Mutating a nanobody against copper resistance protein CopC

The target is copper resistance protein CopC from Hyphomicrobium: MFRNKAHLIATALVLAASSPALAHEEAKGSHGGHVMEASGHHIEFVPSPTEVTFYLSDEAGKPIPSKDAKAKAFVQDGGKTTPLALTPADPDKLTAKLATPLTPGSKVAVTATMPDGHNLQARYVVP

The starting binder is a nanobody, numbered sequentially along its chain: QVQLQESGGGLVQPGGSLRLSCAASGTDDPLIYMGWYRQAPGKERELVASIIGSIMTKYAESVEGRFTISRDNVKNTLYLQMNSLKPEDTAMYYCRDEESGSWGQGTQVTVSS

Structure prediction before any mutation:
């Protein structure tokens, strides 16, 4: 079931790329976003036209509180770098409102210092 | 209050290399978004490179492929490795904490035959 129609679209062009091969396939999270692993934690990035959301979980995928995390995010679009005003949203989210939708292909960086002292960093490409 | 101190500038021949350092003090929090700028006599200060965390960098076109920005979070120190230096790279180089807007005092780089 996982080898459906996506197999037909990506096979010829992705495999022909002269770029270094990806070390791993991008993981999809339980909220349909892209999951990155950082310091034994998972951060799932879910953009929408009016908001970006980051979901925090431990290495087993169990949600962890966002309330006391010190987090920052930045969007890099062309030559411009713009901060995203992240706020915690219960129980496990960090959110930022968007005045305009993020441009596909832009890069997003998130950093977070957790109350236990772990420092998380991840980057994403906006789909 | 964040204080920034650059070092590592000097006189070097074209094609040479220098490594600049920027030590940060006056804060317990990590400085996440930082940059290197330069200013030649009679010109405006321009961005050379910036870094967010250890995961996202940006370079001016004139230095891409020759300069590398990096950081050591334990020492709270920002670096600029400058290779294949050209006379056009001659300038006073400053580090900046982009969030607070604090500047260092600068370190002079002179590339001359």

All structures here, and all verdicts on whether a mutation strengthens, weakens or maintains binding, are computed rather than measured.

1. Y33F+M56V is far inferior to the starting design by the score. In the starting model, binder Y33 in CDR1 rests against target F74 and T81, while binder M56 in CDR2 lies across target Q76, K107 and A109. The variant loses a hydroxyl at one site and reach at the other, and it has no reliable modelled pose. Either change could be responsible.

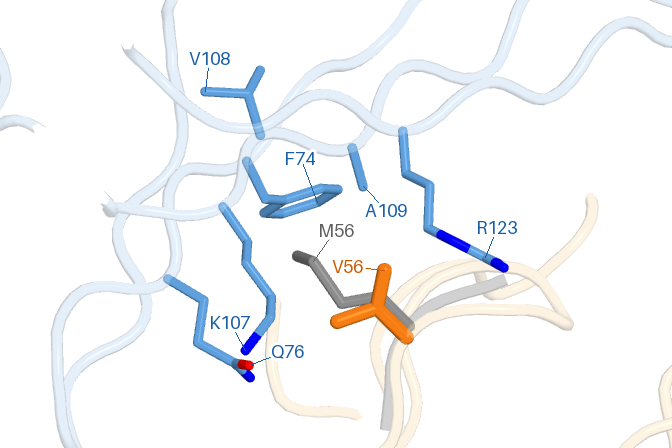
M56V is shown with the old side chain in gray, the new one in orange, and target residues including Q76, K107 and A109 in blue. Only one of the repeated predictions is pictured each time, with dashes for its possible hydrogen bonds; only those that persist from model to model count as bonds in the text.

2. D28T+M56L+E98I leaves predicted binding about level, and the starting design remains the current lead. Binder positions 28 in CDR1 and 98 in CDR3 make no lasting target contact before or after. Leucine, hydrophobic and close to methionine in size, keeps the contacts with target Q76, K107 and A109. Binder I32 also reaches target T111, with no evident net benefit.

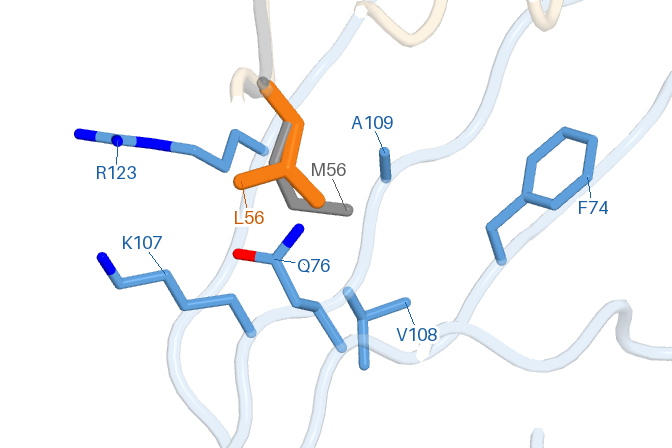
M56L is shown with target Q76, K107, A109 and their neighbors.

3. P30I+M56L is a predicted loss. Binder L56 again holds methionine's contacts, and the new I30 in CDR1 only grazes target N119. Binder I52 and E99 add contacts with target A109 and F74, respectively, so the contacts do not explain the decline. Since M56L was tolerated in variant 2, suspicion falls on removing the proline, which may help shape the loop.

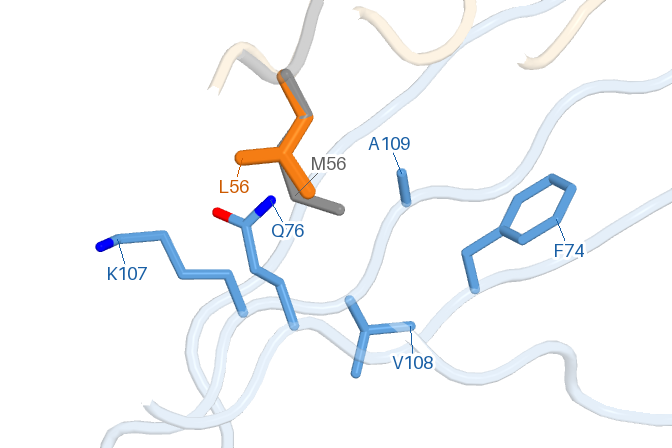
M56L is shown with target F74, Q76, K107, V108 and A109.

4. Y33R+I52L is strongly disfavored by the calculation. Binder Y33 and the CDR2 residue I52 both lean on the ring of target F74 in the current lead. Arginine replaces an aromatic partner with a flexible, charged one, and leucine moves the side-chain branch farther from the backbone. Either could spoil the fit around F74, and no dependable complex emerges.

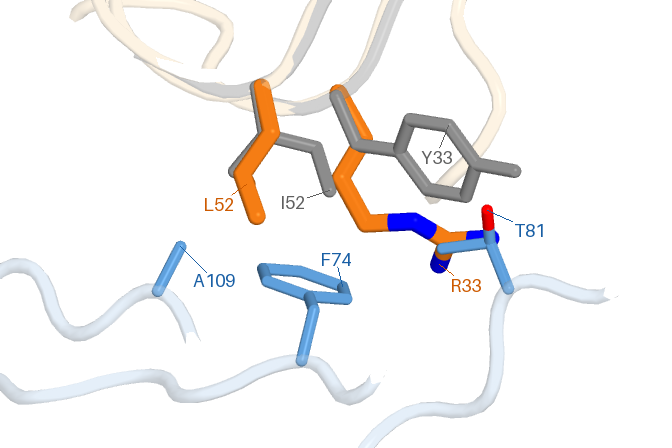
I52L and Y33R, overlaid on the earlier design's pose, are shown with target F74, T81 and A109.

5. Y33F+E99L is expected to hurt binding badly. In the current lead, binder E99 in CDR3 lies against target K72 and forms a salt bridge with it. Leucine cannot pair with that charge, and the variant's placement is uncertain. Y33F has now appeared in two large losses, but always beside another mutation, so its own cost is unknown.

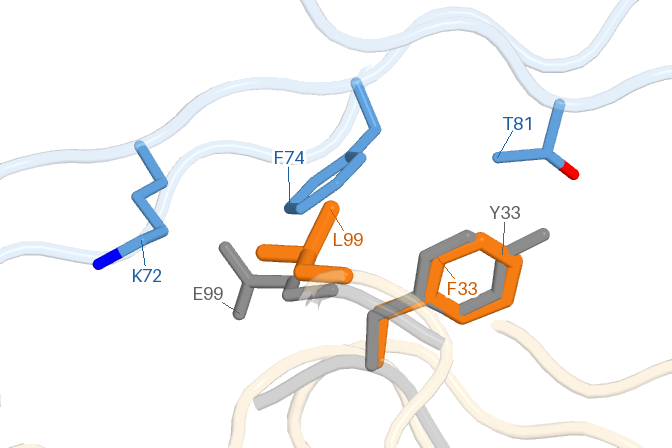
Y33F and E99L are shown with target K72, F74 and T81.

6. G53E+S54G brings a large predicted loss. Both positions are in CDR2, where binder G53 brushes target Q121 and the backbone of binder S54 hydrogen-bonds to it. Glutamate may be too long for position 53, and glycine at 54 may loosen the loop. Without a trustworthy pose, these remain inferences.

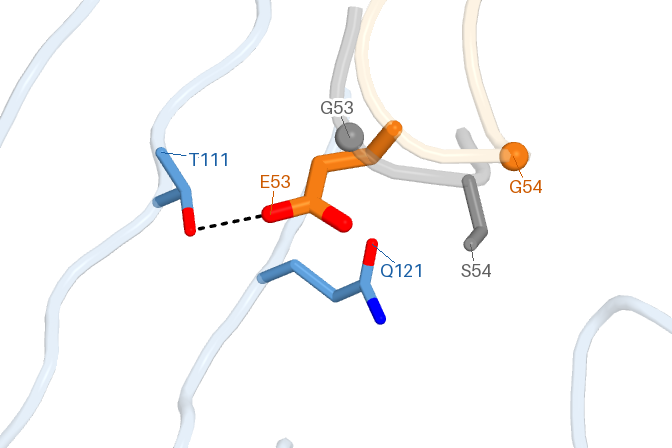
G53E and S54G are shown with target T111 and Q121.

7. Y33D+G53K+S54Q scores as far inferior to the current lead. Aspartate removes the binder's aromatic contact with target F74 and T81, while lysine and glutamine put long side chains where small ones sat beside target Q121. The variant finds no convincing position on the target. Lost packing and crowding are both plausible causes.

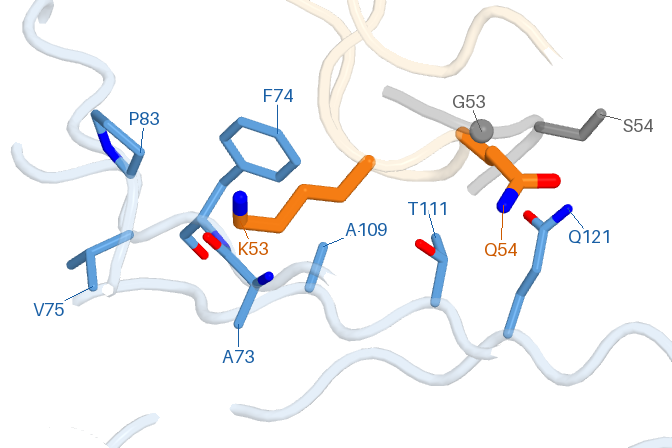
S54Q and G53K, overlaid on the earlier design's pose, are shown with target residues including F74, T111 and Q121.

8. With G53R+S54R+M56V, the calculation turns heavily against the design and yields no reliable pose. Two arginines replace the small binder residues beside target Q121, and valine shortens the side chain that spanned target Q76, K107 and A109. Long residues of either charge at position 53 have now accompanied large losses, which suggests limited room there.

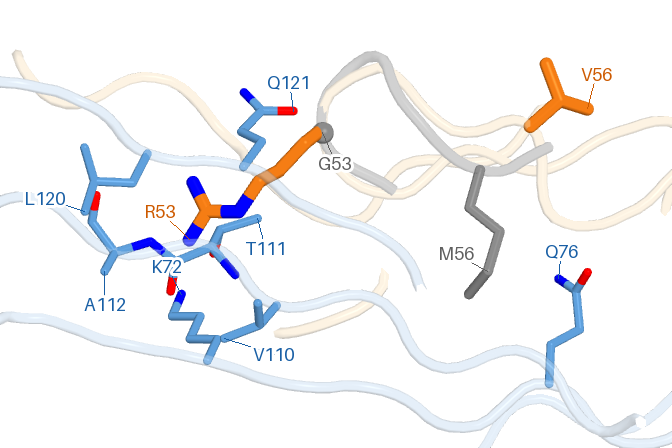
M56V and G53R, overlaid on the earlier design's pose, are shown with target residues including Q76, T111 and Q121.

9. K58Q+E98I is a predicted gain and becomes the current lead. Binder K58 in CDR2 touched target G79, a loop residue, and hydrogen-bonded to its backbone. Glutamine keeps both interactions and adds a hydrogen bond to target T81, in keeping with an amide that can both donate and accept. Binder I32 also gains contact with target F74. I98 makes no steady contact and was present in the neutral variant 2, so K58Q is the likelier contributor, though it is not tested alone.

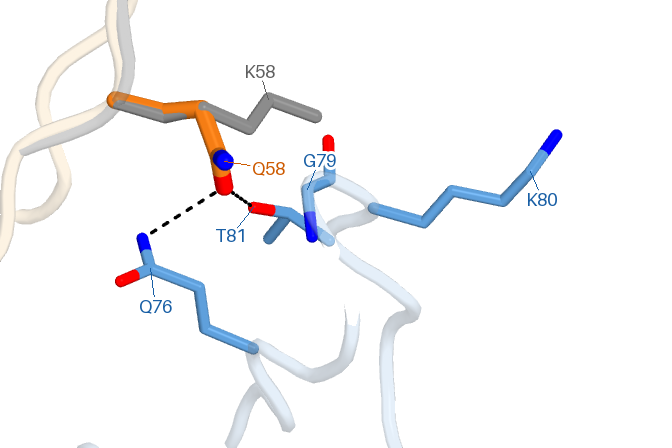
K58Q is shown with target Q76, G79, K80 and T81, the earlier binder being overlaid on the variant's pose.

10. I52V+S54D is favored by the calculation, and both mutations join the current lead. Binder V52 is smaller than isoleucine but branches at the same carbon, and it stays against target F74. Binder D54 keeps the backbone hydrogen bond to target Q121 and adds one through its side chain. Nearby, binder Y33 now bonds to the backbone of target T81, and binder E99 reaches F74. The two mutations may together let the loops sit closer, but their shares cannot be separated.

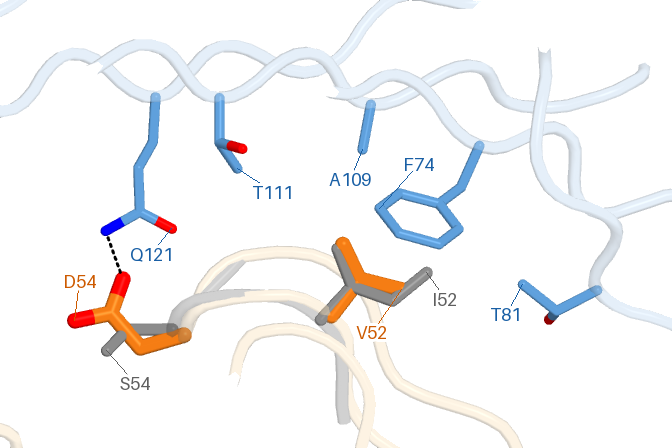
I52V and S54D are shown with target residues including F74, T81 and Q121.

11. V52L+E99V is expected to hurt severely, and no credible complex is modelled. Binder V52 lay against target F74, while binder E99 touched both F74 and K72 and paired with the lysine's charge. Valine at 99 cannot make that salt bridge. Leucine at 52 appears in a second large loss, hinting that the site prefers branching next to the backbone.

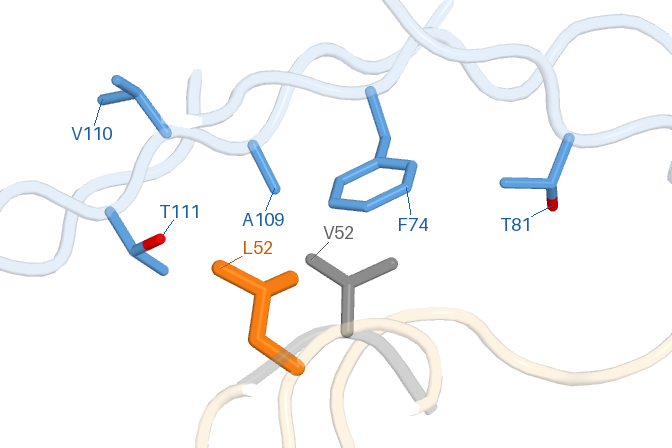
V52L is shown with target F74, T81, A109, V110 and T111.

12. I55F+T57N is far inferior by the score. In CDR2, binder I55 fitted against target A109, Q121 and A122, with a backbone hydrogen bond to R123. Phenylalanine touches only A109 and R123 and loses that bond. Binder N57 merely skims target Q76, to which T57 made a backbone bond. Binder D54 also loses its backbone bond to Q121, and binder M56 its contact with R123. The bulky ring may be prying CDR2 away from the target's strands.

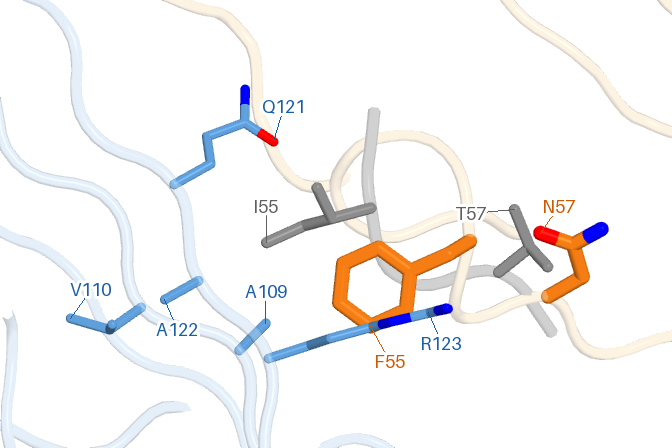
I55F and T57N are shown with target residues including A109, Q121, A122 and R123.

13. For I55H+M56Y, the prediction is a steep loss. Binder H55 contacts only target R123. Binder Y56 gives up methionine's contacts with target F74 and Q76, touching K107, V108, A109 and R123 and bonding to the backbone of Y124. The pose shifts, bringing binder P30 against target K70, A71 and K72, while binder Y33, D54 and T57 each lose a hydrogen bond. The new contacts apparently do not make up for the displaced ones.

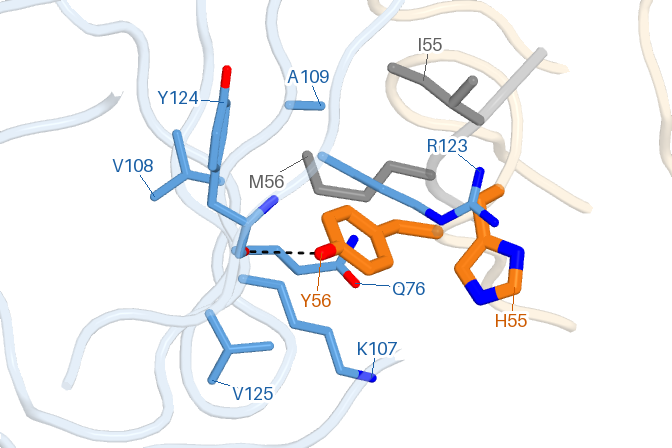
M56Y and I55H are shown with target residues including K107, A109, R123 and Y124.

14. M56W+E99Q is sharply disfavored by the calculation and has no dependable pose. Binder M56 threads among target F74, Q76, K107, A109 and R123, a path that rigid tryptophan may be unable to follow. Glutamine at binder position 99 keeps glutamate's shape but lacks the charge that paired with target K72. Either could account for the result.

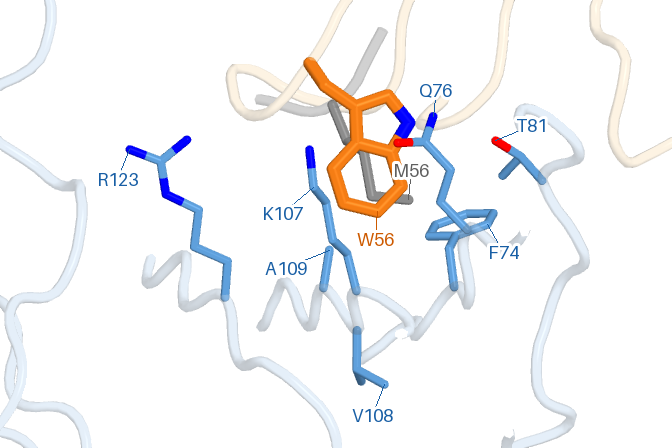
M56W is shown with target residues including F74, Q76, K107, A109 and R123.

15. G53D+Q58N is inferior to the current lead by the score. Binder D53 forms new hydrogen bonds to target T111 and Q121, but its neighbor D54 loses the backbone bond to Q121. The shorter binder N58 still bonds to target G79 and now touches Q76, yet no longer bonds to T81. Binder E99 also slips off target F74. Lost reach at 58 or repulsion between adjacent aspartates may outweigh the new bonds.

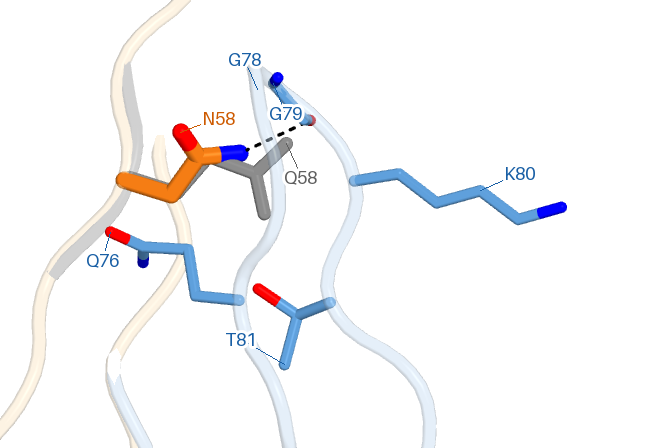
Q58N is shown with target residues including Q76, G79 and T81, the earlier binder being overlaid on the variant's pose.

16. Y33W+G53S+T57P is expected to help, and all three mutations enter the current lead. Binder W33 gives up tyrosine's hydrogen bond to the backbone of target T81, but its broader ring covers P83 as well as F74 and T81. Binder S53 hydrogen-bonds to target Q121, which glycine only brushed. Binder P57 retains the backbone bond to target Q76 and may stiffen CDR2. The gain belongs to the combination, and it comes even though binder D54 loses its backbone bond to Q121 and binder E99 its contact with F74.

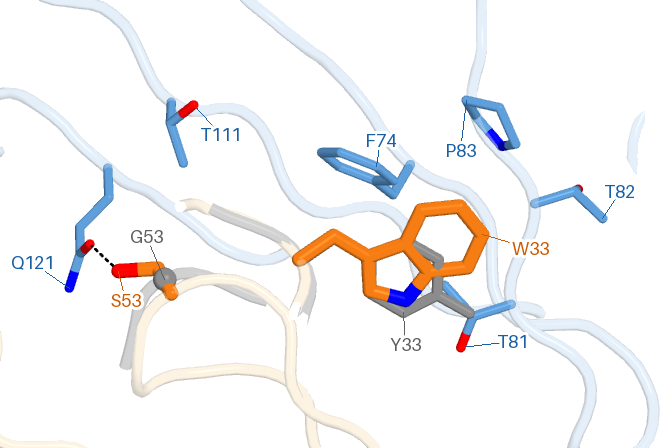
Y33W and G53S are shown with target residues including F74, T81, P83 and Q121.

17. I32V+E99I produces a large predicted loss, with no reliable placement on the target. Binder I32 in CDR1 lay against target K72 and F74, and valine offers less surface to cover them. Isoleucine at binder position 99 removes the salt bridge to K72. Every uncharged replacement for E99 so far has accompanied an uncertain pose, which points to a role for the charge.

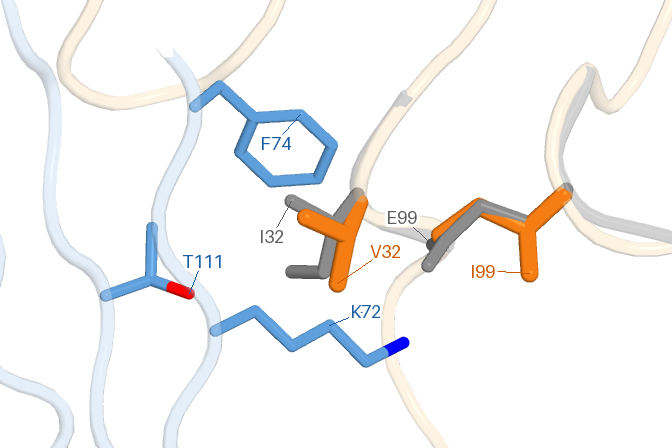
E99I and I32V, overlaid on the earlier design's pose, are shown with target K72, F74 and T111.

18. I32L+E99D is strongly disfavored by the calculation. Binder D99 keeps the salt bridge to target K72, but the shorter side chain no longer packs along the lysine. Binder L32 holds K72 and loses F74, and binder I55 loses target A122. Keeping the charge is thus not enough in this variant, and the snug fit around K72 and F74 probably matters too.

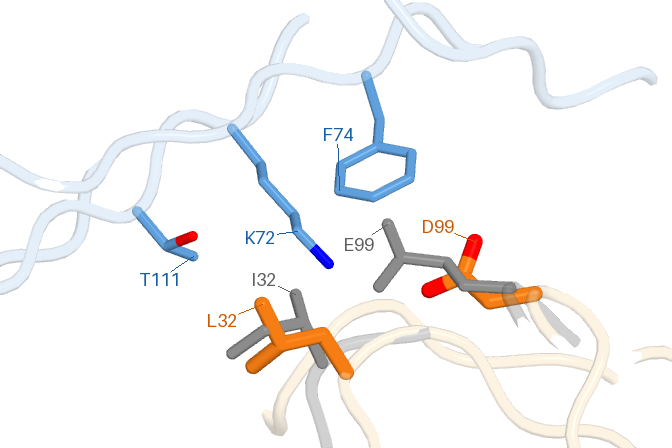
I32L and E99D are shown with target K72, F74 and T111.

19. W33N+V52P is expected to hurt greatly. Small, polar asparagine cannot cover target F74, T81 and P83 as binder W33 did. Proline at binder position 52 alters another contact with F74 and may distort the backbone leading into CDR2. No trustworthy pose is available to distinguish these effects.

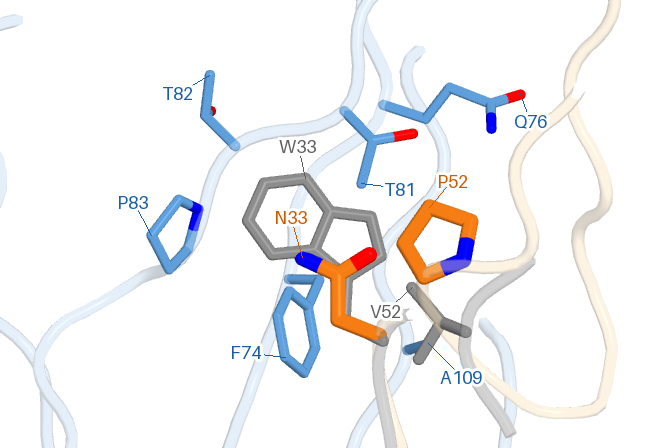
W33N and V52P, overlaid on the earlier design's pose, are shown with target residues including F74, T81 and P83.

The best design overall is variant 16, which carries Y33W+I52V+G53S+S54D+T57P+K58Q+E98I. It is far superior to the start by the score, and its interface is predicted with confidence.

Its sequence is: QVQLQESGGGLVQPGGSLRLSCAASGTDDPLIWMGWYRQAPGKERELVASIVSDIMPQYAESVEGRFTISRDNVKNTLYLQMNSLKPEDTAMYYCRDIESGSWGQGTQVTVSS

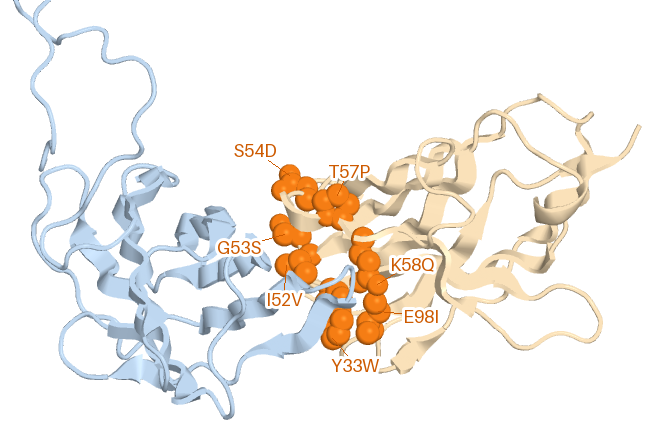
The final complex is shown with the target in pale blue, the binder in pale orange and the side chains that differ from the start as orange spheres.

The predictions favor a binder that covers CopC's strands with closely fitted nonpolar side chains, centered on target F74. Binder position 33 does best with a large aromatic, with tryptophan extending over target T81 and P83. Isoleucine at 32 and valine or isoleucine at 52 complete the packing around F74. Isoleucine at 55 fits target A109, Q121 and A122 while its backbone bonds to R123. Flexible methionine at 56 spans target F74, Q76, K107, V108, A109 and R123, and leucine appears tolerable there in the starting background.

Around this core, the models favor polar groups of suitable length. Serine at binder position 53 and aspartate at 54 bond to target Q121, proline at 57 preserves a backbone bond to target Q76, and glutamine at 58 reaches target G79, K80 and T81. Glutamate at 99 supplies both charge and packing for target K72.

The calculations argue against long charged residues at binder position 53, rings at 55 or 56, valine at 56, leucine or proline at 52, phenylalanine or nonaromatic residues at 33, and replacing I32 or E99. Because every variant combines mutations, these preferences are inferred from patterns across the series.